Substitutions in an antibody Fv directed at antitoxin HipB

The starting design is an antibody Fv modelled against a helical surface and adjoining loop of antitoxin HipB from Alteromonadales. All structures and binding effects described here are computed, and none is measured.

Target sequence: MQPALKIIGLNIKLARTKSGFSQAELADKLSVEQSYISRVESGSVAASCERIYEIIHLLGCKASDIFPESKEVETQFNRTEQ

Starting design: VH: QVQLVQSGAEVKKPGASVKVSCKASGYTFTDYAIHWVRQAPGQGLEWMGYIIPKDGATKYHQNFKDRVTMTRDTSISTAYMELSRLRSDDTAVYYCARGLGVGSGNYIFLYWGQGTTVTVSS VL: DIVMSQSPSSLSASVGDRVTITCKSSQSLLETEVGFNWLAWYQQKPGKSPKLLIYWASDRASGVPDRFSGSGSGTDFTLTISSLQPEDFATYYCQQAYNPATFGQGTKLEIK

Modelled complex:
Amino acid sequence: MQPALKIIGLNIKLARTKSGFSQAELADKLSVEQSYISRVESGSVAASCERIYEIIHLLGCKASDIFPESKEVETQFNRTEQ
Amino acid sequence: QVQLVQSGAEVKKPGASVKVSCKASGYTFTDYAIHWVRQAPGQGLEWMGYIIPKDGATKYHQNFKDRVTMTRDTSISTAYMELSRLRSDDTAVYYCARGLGVGSGNYIFLYWGQGTTVTVSS
Amino acid sequence: DIVMSQSPSSLSASVGDRVTITCKSSQSLLETEVGFNWLAWYQQKPGKSPKLLIYWASDRASGVPDRFSGSGSGTDFTLTISSLQPEDFATYYCQQAYNPATFGQGTKLEIK
Repeated sequence: MQPALKIIGLNIKLARTKSGFSQAELADKLSVEQSYISRVESGSVAASCERIYEIIHLLGCKASDIFPESKEVETQFNRTEQ
Repeated sequence: QVQLVQSGAEVKKPGASVKVSCKASGYTFTDYAIHWVRQAPGQGLEWMGYIIPKDGATKYHQNFKDRVTMTRDTSISTAYMELSRLRSDDTAVYYCARGLGVGSGNYIFLYWGQGTTVTVSS
Repeated sequence: DIVMSQSPSSLSASVGDRVTITCKSSQSLLETEVGFNWLAWYQQKPGKSPKLLIYWASDRASGVPDRFSGSGSGTDFTLTISSLQPEDFATYYCQQAYNPATFGQGTKLEIK
């Protein structure tokens, strides 16, 4: 599991839960399976940027609620050698 | 500006029914559930149920499910609550309310109607 | 239903006082997966509908003065008014939103 995907997934879960949507309700709005939402929220699947913006729109939240600051995830991309 | 405007006060006899309306404006009516909450004189607040205007789905509290019917008319952005077989202990102010969030599981009420007083007496 | 208990049932205080109202739930309101609480506070003045003050235990609703704050987690929650103003005469209700809503019995705040 990639740190960025885990953080994004948890933030989607937080925003969805606060909005009062179940995973099934959000999946229905997106015309996807509930299991897809579950995997996105757990960080097991990478949602496309377009899909994440659809989710942001449906939930009525901000992109900054979903996407972490780059410093929060930069260690995932650090290289110790070339 | 979001507003919920309710119908006027009602006086009813025991055994009758009452239908209260709640007209919404300032937002997309079909995007949010409409909840109904009542308050007996000198008492606290009691949640009765909700309706989802988009498809008309409802959820009622156990105490009211046999006597309450919630409906809506999306063409005029109006929700309705009808309570049947009225008793004297149904005397209360009835509020409609809209949740903070768009999901059906949001029970935090940001906007409230002005309230409709229903008095049940012989 | 989740039972919500408020304390005190009523209180009198002077303008400028710090006022604290507590609320206890019969079960945890913490959404453990994501770490917030399903707890709201409302103000209600006589003859008026309730007004949302605080949601998710500690978030202030838009237009609510800074003197109102909420704290607590799990089963124990507190509403604080840091410097009481004359317009703060009201009844205050806590409300759980974890299940279909239930409300505390209310706390009536009177100014001496």

Binder residues carry the prefix H: (heavy chain) or L: (light chain), target residues carry none, and numbering is sequential along each chain. CDR-H3, from H:Val102 to H:Asn106, hydrogen-bonds to Glu25 and the backbone of Lys18 to Gly20, and rests against Phe21. In CDR-H2, H:Lys54 lies near Lys29. CDR-L1 covers the helix bearing Lys13, Leu14, Thr17 and Lys18, with a salt bridge from L:Glu33 to Lys13, while L:Trp56 of CDR-L2 meets Lys18. Each variant is made from, and compared with, the best design so far, called the template.

(1) H:p.Val102Leu lengthens a CDR-H3 residue that touches Phe21 and shares a backbone hydrogen bond with Ser19. Predicted binding is essentially unchanged, and the template stays. Leucine contacts Phe21 and Leu59 but lacks the Ser19 bond, so added packing may be offset by the lost bond.

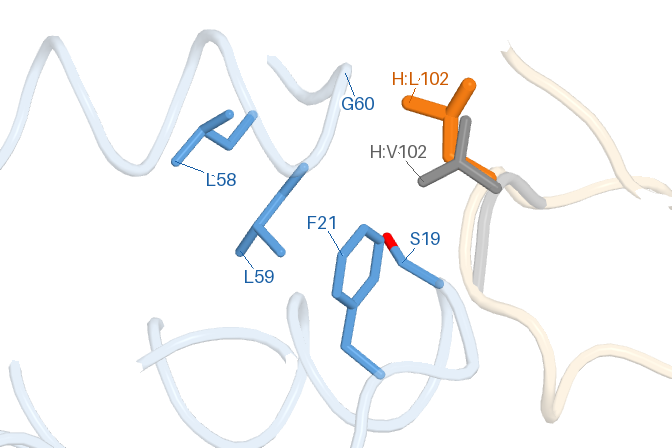
H:p.Val102Leu, with the old side chain gray, the new one orange, and target residues Ser19, Phe21, Leu58, Leu59 and Gly60 blue. Here and below, any dashes link polar atoms that lie close in one sampled model; some don't hold up in repeat predictions, and the text doesn't count them.

(2) H:p.Lys54Glu/L:p.Pro100Gly reverses a positive charge near Lys29 and replaces a CDR-L3 proline with no stable target contact. The pair makes the predicted interaction stronger, and both substitutions enter the template. H:Glu54 forms a salt bridge with Lys29, while L:Gly100 gains no lasting contact. Turning repulsion into attraction is a plausible reason, although neither substitution is tested alone.

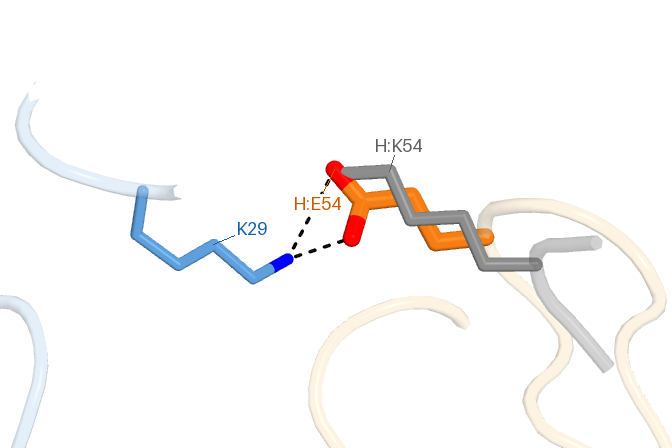
H:p.Lys54Glu beside target Lys29.

(3) H:p.Asn106Gln adds one methylene to a CDR-H3 side chain that hydrogen-bonds to the Lys18 backbone. The variant is predicted to rank far below the template as a binder and is dropped. No reliable pose emerges, but the longer side chain may carry its amide past the position this bond requires.

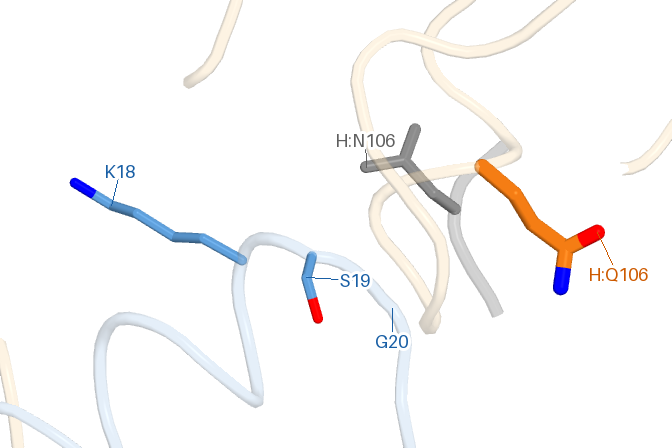
H:p.Asn106Gln laid onto the template's pose, with target Lys18, Ser19 and Gly20.

(4) H:p.Gly103Val adds a branched side chain where CDR-H3 pairs backbone to backbone with Ser19. In silico, affinity declines sharply, and glycine stays. The binder cannot be placed with confidence. This close approach probably needs either the small size of glycine or its unusual backbone freedom.

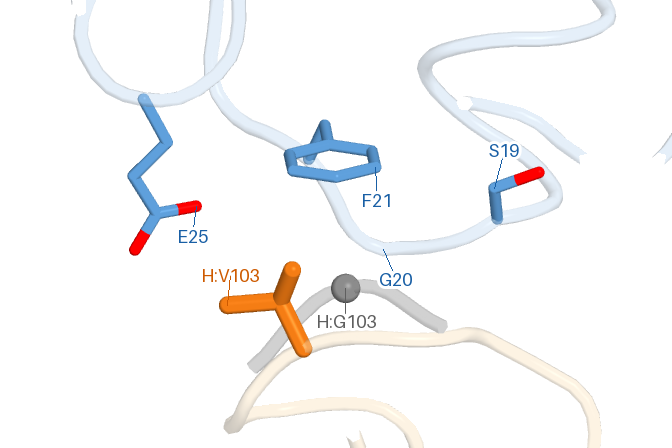
H:p.Gly103Val with target Ser19, Gly20, Phe21 and Glu25.

(5) H:p.Ala57Gly removes the methyl group of a CDR-H2 residue with no persistent target contact. The computed binding call is no change, so alanine is kept. Glycine does not engage the target either, consistent with a position outside the interface.

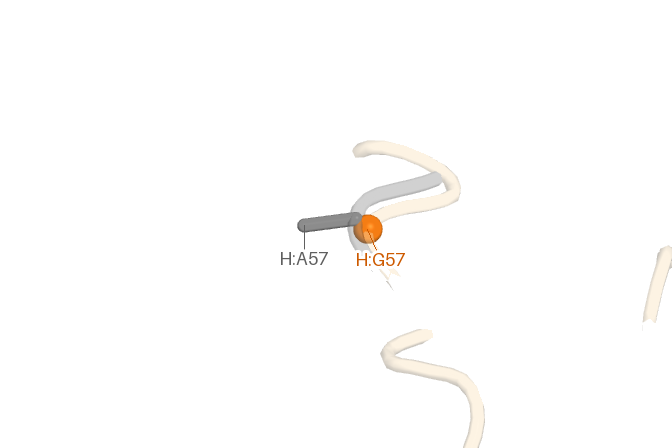
H:p.Ala57Gly, with no target residue near enough to be drawn.

(6) H:p.Val102Met replaces the valine that, in the current template, bonds to Ser19 and touches Phe21 and Leu59. Predicted binding improves, and this variant becomes the template. Methionine keeps the backbone bond and lies against Phe21 and Leu58, while H:Ser104 gains a backbone hydrogen bond to Glu25. A flexible, unbranched chain may fit this nonpolar patch better than valine or leucine does.

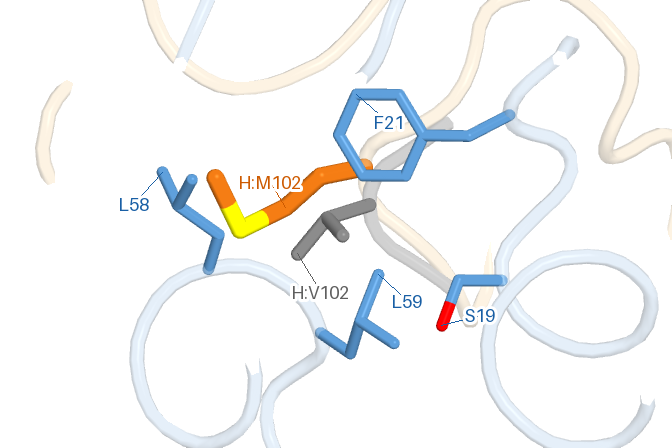
H:p.Val102Met with target Ser19, Phe21, Leu58 and Leu59.

(7) H:p.Gly103Thr/L:p.Val34Ala enlarges the glycine bonded to Ser19 and trims a CDR-L1 valine resting on Lys13 and Leu14. Together they make the modelled interaction much weaker, and neither is kept. The pose is too uncertain to assign contacts. Losing the glycine could suffice, as variant 4 suggests, but reduced light-chain packing may contribute.

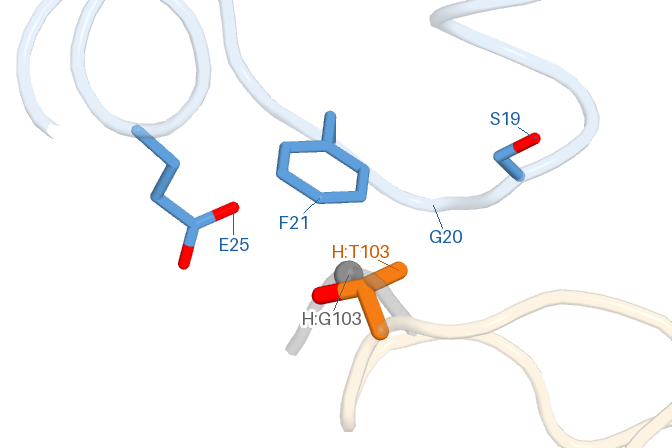
H:p.Gly103Thr with target Ser19, Gly20, Phe21 and Glu25.

(8) L:p.Phe36Met replaces a CDR-L1 ring that spans Leu14, Thr17 and Lys18. In predicted binding the variant ranks far below the template, which is retained. Methionine touches only Lys18, the pose shifts, and L:Glu31 loses contact with Thr17. The broad, rigid ring appears to seat the light chain on the helix.

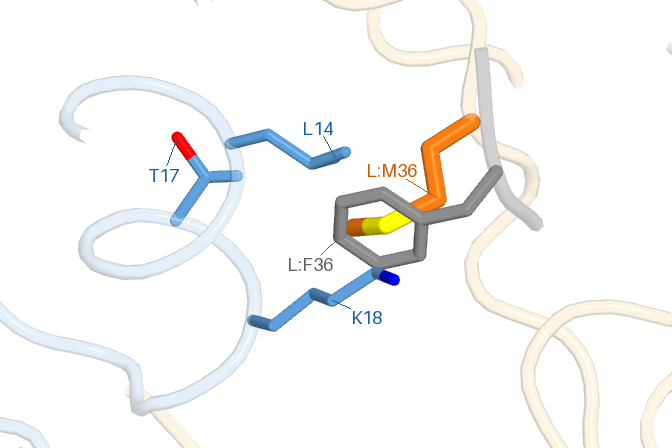
L:p.Phe36Met with target Leu14, Thr17 and Lys18.

(9) H:p.Ser104Asn alters a CDR-H3 serine with backbone hydrogen bonds to Gly20 and Glu25 and a further bond to Glu25. Computed affinity is on par with the template, and serine stays. Asparagine preserves these bonds and also packs against Glu25, suggesting that either small polar residue serves.

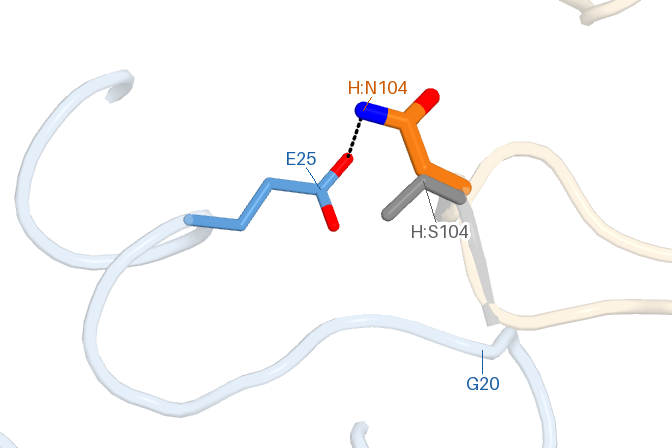
H:p.Ser104Asn with target Gly20 and Glu25.

(10) H:p.Gly103Ala/H:p.Gly105Lys gives side chains to the glycines that pair with the backbones of Ser19 and Gly20, respectively. The computed binding call is a large loss, and both glycines remain. No dependable pose is obtained. Crowding or distortion of the loop is plausible, but the two effects cannot be separated.

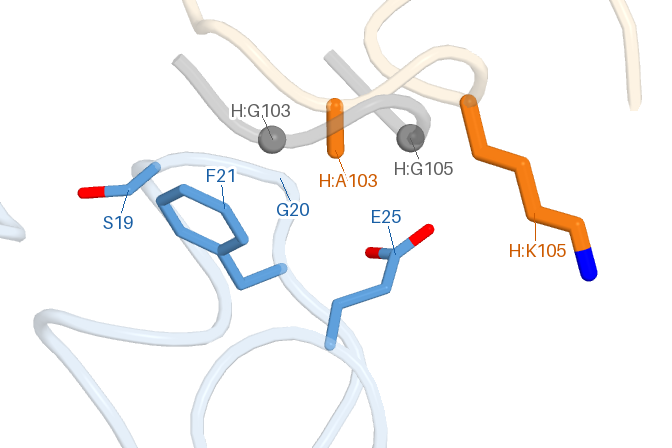
H:p.Gly103Ala/H:p.Gly105Lys with target Ser19, Gly20, Phe21 and Glu25.

(11) H:p.Met102Trp puts a bulky ring system where methionine bonds to Ser19 and touches Phe21 and Leu58. Predicted binding is reduced, and the template stands. Tryptophan has the same partners, so the contacts do not explain the loss.

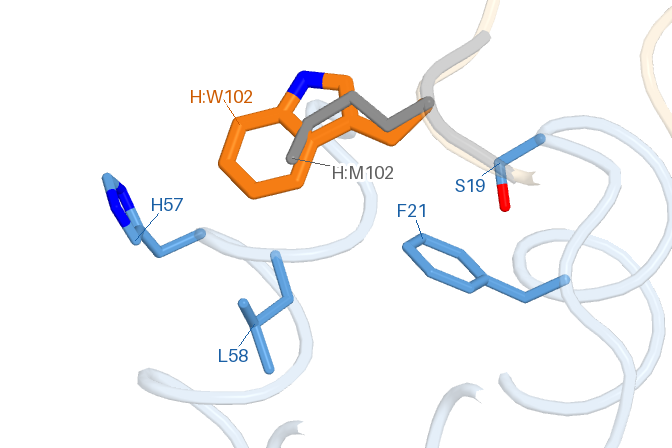
H:p.Met102Trp with target Ser19, Phe21, His57 and Leu58.

(12) L:p.Val34Met extends the CDR-L1 side chain lying on Lys13 and Leu14. The modelled interaction is neither stronger nor weaker, and valine is kept. Methionine additionally reaches Leu10 and Thr17, but the cost of ordering a flexible chain may cancel the wider coverage.

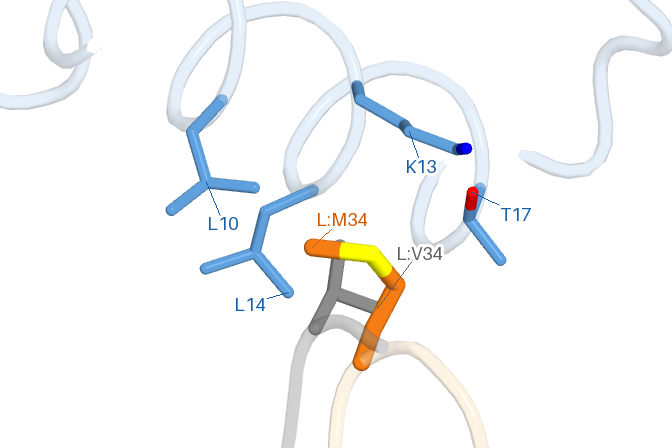
L:p.Val34Met with target Leu10, Lys13, Leu14 and Thr17.

(13) H:p.Met102Lys introduces a positive charge at the residue that bonds to Ser19 and contacts Phe21 and Leu58. The variant is predicted to rank above the template as a binder and replaces it. Lysine retains Ser19 and Phe21 but gives up Leu58. Its unbranched chain may pack much as methionine does, though the contacts leave the gain unexplained.

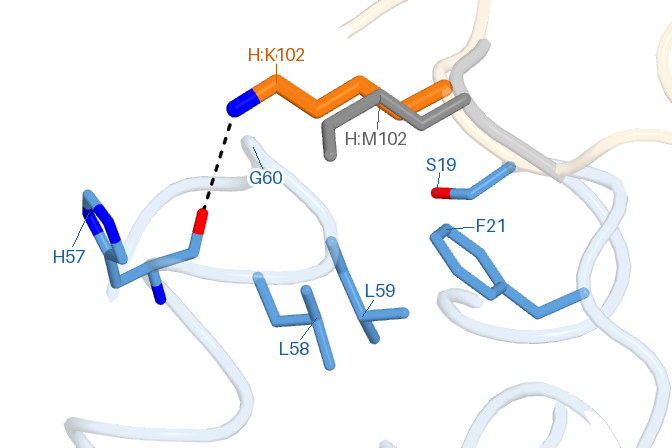
H:p.Met102Lys with target Ser19, Phe21 and His57 to Gly60.

(14) H:p.Gly103Thr/H:p.Asn106Gln changes two CDR-H3 residues that bond to the target backbone, at Ser19 and Lys18 respectively. In silico, affinity falls steeply, and the pair is discarded. The binder's placement is unresolved. The result agrees with variants 3 and 4, which suggest tight geometric limits at both positions.

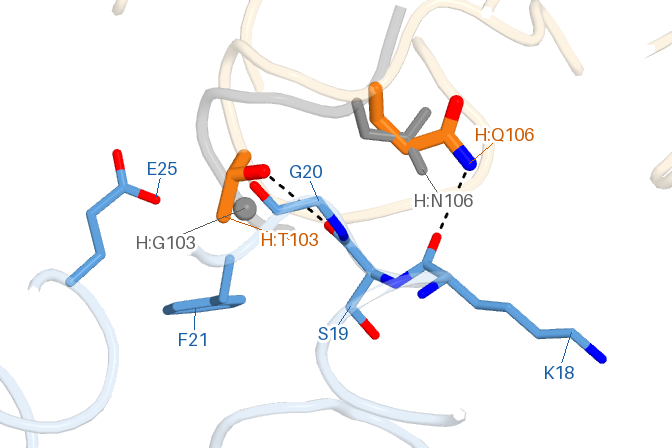
H:p.Gly103Thr/H:p.Asn106Gln with target Lys18 to Phe21 and Glu25.

(15) H:p.Asn106Thr/L:p.Trp38Leu replaces the asparagine bonded to the Lys18 backbone and a CDR-L1 tryptophan covering Thr17 and Lys18. The computed binding call is a loss, and neither is carried forward. Threonine bonds to the Ser19 backbone instead, leucine holds no stable contact, and L:Glu31 and L:Val34 both lose Thr17. Looser packing on the helix may be responsible, although the relocated hydrogen bond could also matter.

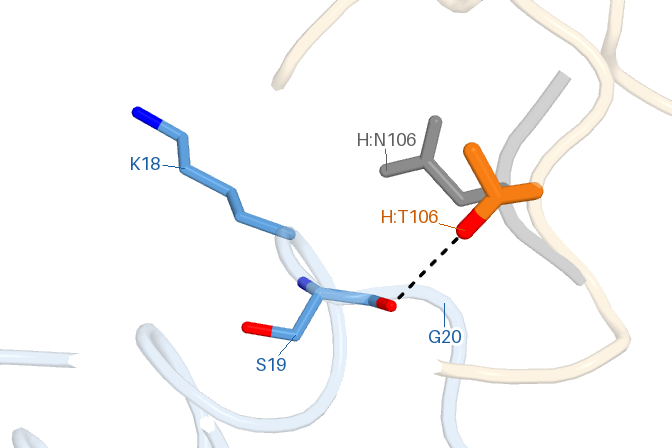
H:p.Asn106Thr with target Lys18, Ser19 and Gly20.

(16) H:p.Gly103Leu places a large nonpolar side chain on the glycine paired with Ser19. Predicted binding is greatly reduced, and glycine stays. The binder adopts a different pose, with leucine against Asn11, Leu14 and Asp65. The original arrangement probably cannot accommodate this side chain.

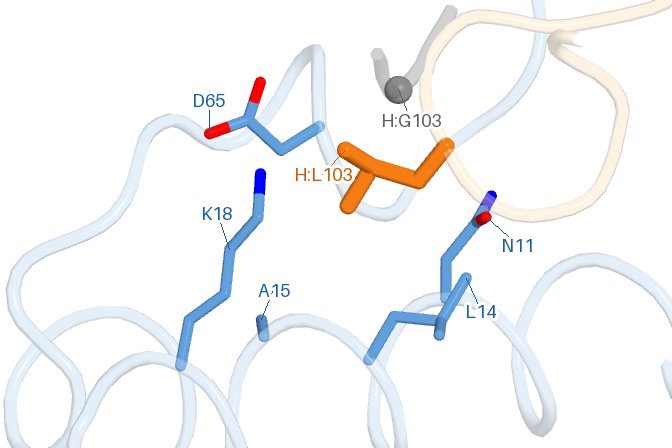
H:p.Gly103Leu, with the template laid onto the variant's pose, beside target Asn11, Leu14, Ala15, Lys18 and Asp65.

(17) H:p.Lys102Arg exchanges one long, positive side chain for another at the contact with Ser19 and Phe21. The predicted interaction is about as strong as before, so lysine remains. Arginine keeps both partners, touches Gly60 and hydrogen-bonds to the His57 backbone. The length and charge it shares with lysine may matter more than these additions.

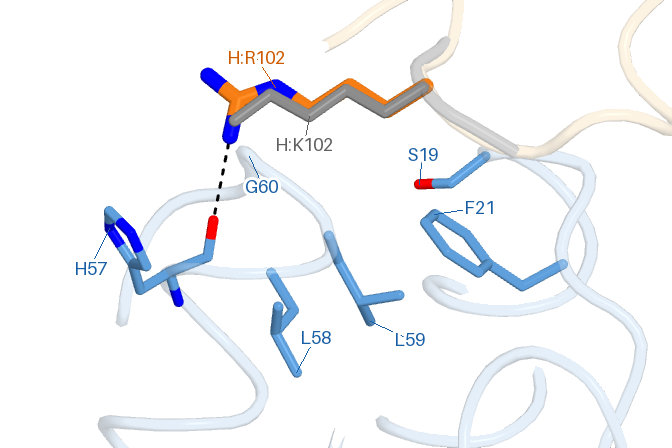
H:p.Lys102Arg with target Ser19, Phe21 and His57 to Gly60.

(18) L:p.Trp56Tyr changes the CDR-L2 ring that rests on Lys18. In predicted binding the variant ranks alongside the template, and tryptophan is retained. Tyrosine still lies against Lys18 and adds a hydrogen bond to its backbone, while H:Ser104 loses its backbone bond to Glu25. Either ring seems able to cover the lysine, and the hydrogen-bond changes may balance.

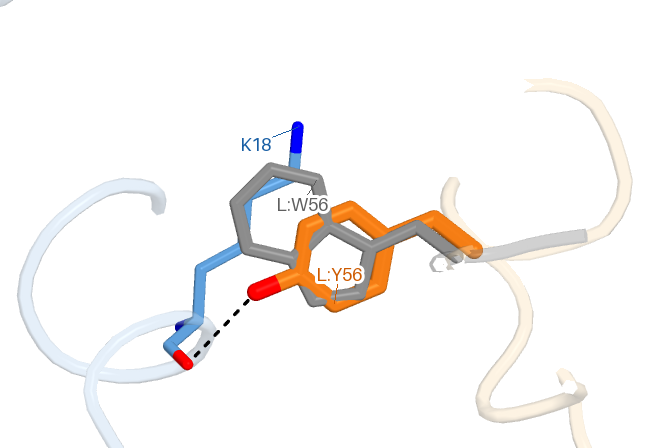
L:p.Trp56Tyr beside target Lys18.

The best design overall is variant 13, which carries H:p.Lys54Glu/H:p.Val102Lys/L:p.Pro100Gly relative to the start. It is predicted to bind far better than the starting design, and its interface is modelled with moderate confidence.

Final design: VH: QVQLVQSGAEVKKPGASVKVSCKASGYTFTDYAIHWVRQAPGQGLEWMGYIIPEDGATKYHQNFKDRVTMTRDTSISTAYMELSRLRSDDTAVYYCARGLGKGSGNYIFLYWGQGTTVTVSS VL: DIVMSQSPSSLSASVGDRVTITCKSSQSLLETEVGFNWLAWYQQKPGKSPKLLIYWASDRASGVPDRFSGSGSGTDFTLTISSLQPEDFATYYCQQAYNGATFGQGTKLEIK

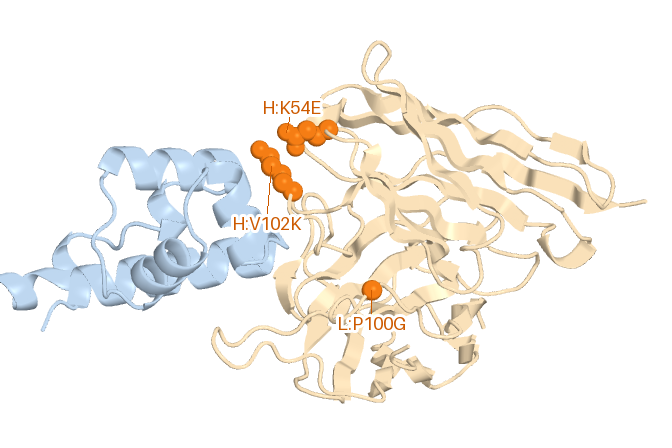
The final complex, with the target pale blue, the binder pale orange and the side chains that differ from the start as orange spheres.

Against HipB, the predictions favor a binder whose CDR-H3 follows the target backbone closely from Lys18 to Gly20. This calls for H:Gly103 and the short amide of H:Asn106, with serine or asparagine at H:104 facing Glu25. H:Gly105 is prudently kept, although it is changed only in a pair. At H:102, beside Phe21, long, flexible, positive side chains fare best: lysine and arginine lead methionine, which in turn leads valine, leucine and tryptophan. H:Glu54 opposite Lys29 is also favored, on evidence shared with L:Gly100.

On the helix from Lys13 to Lys18, the predictions favor aromatic cover from L:Phe36, from tryptophan or tyrosine at L:56 and, less certainly, from L:Trp38, while L:34 accepts valine or methionine. The main changes to avoid are added bulk at H:103, a longer amide at H:106 and loss of the ring at L:36. Extra contacts alone, as with L:Met34 or H:Arg102, do not ensure stronger predicted binding.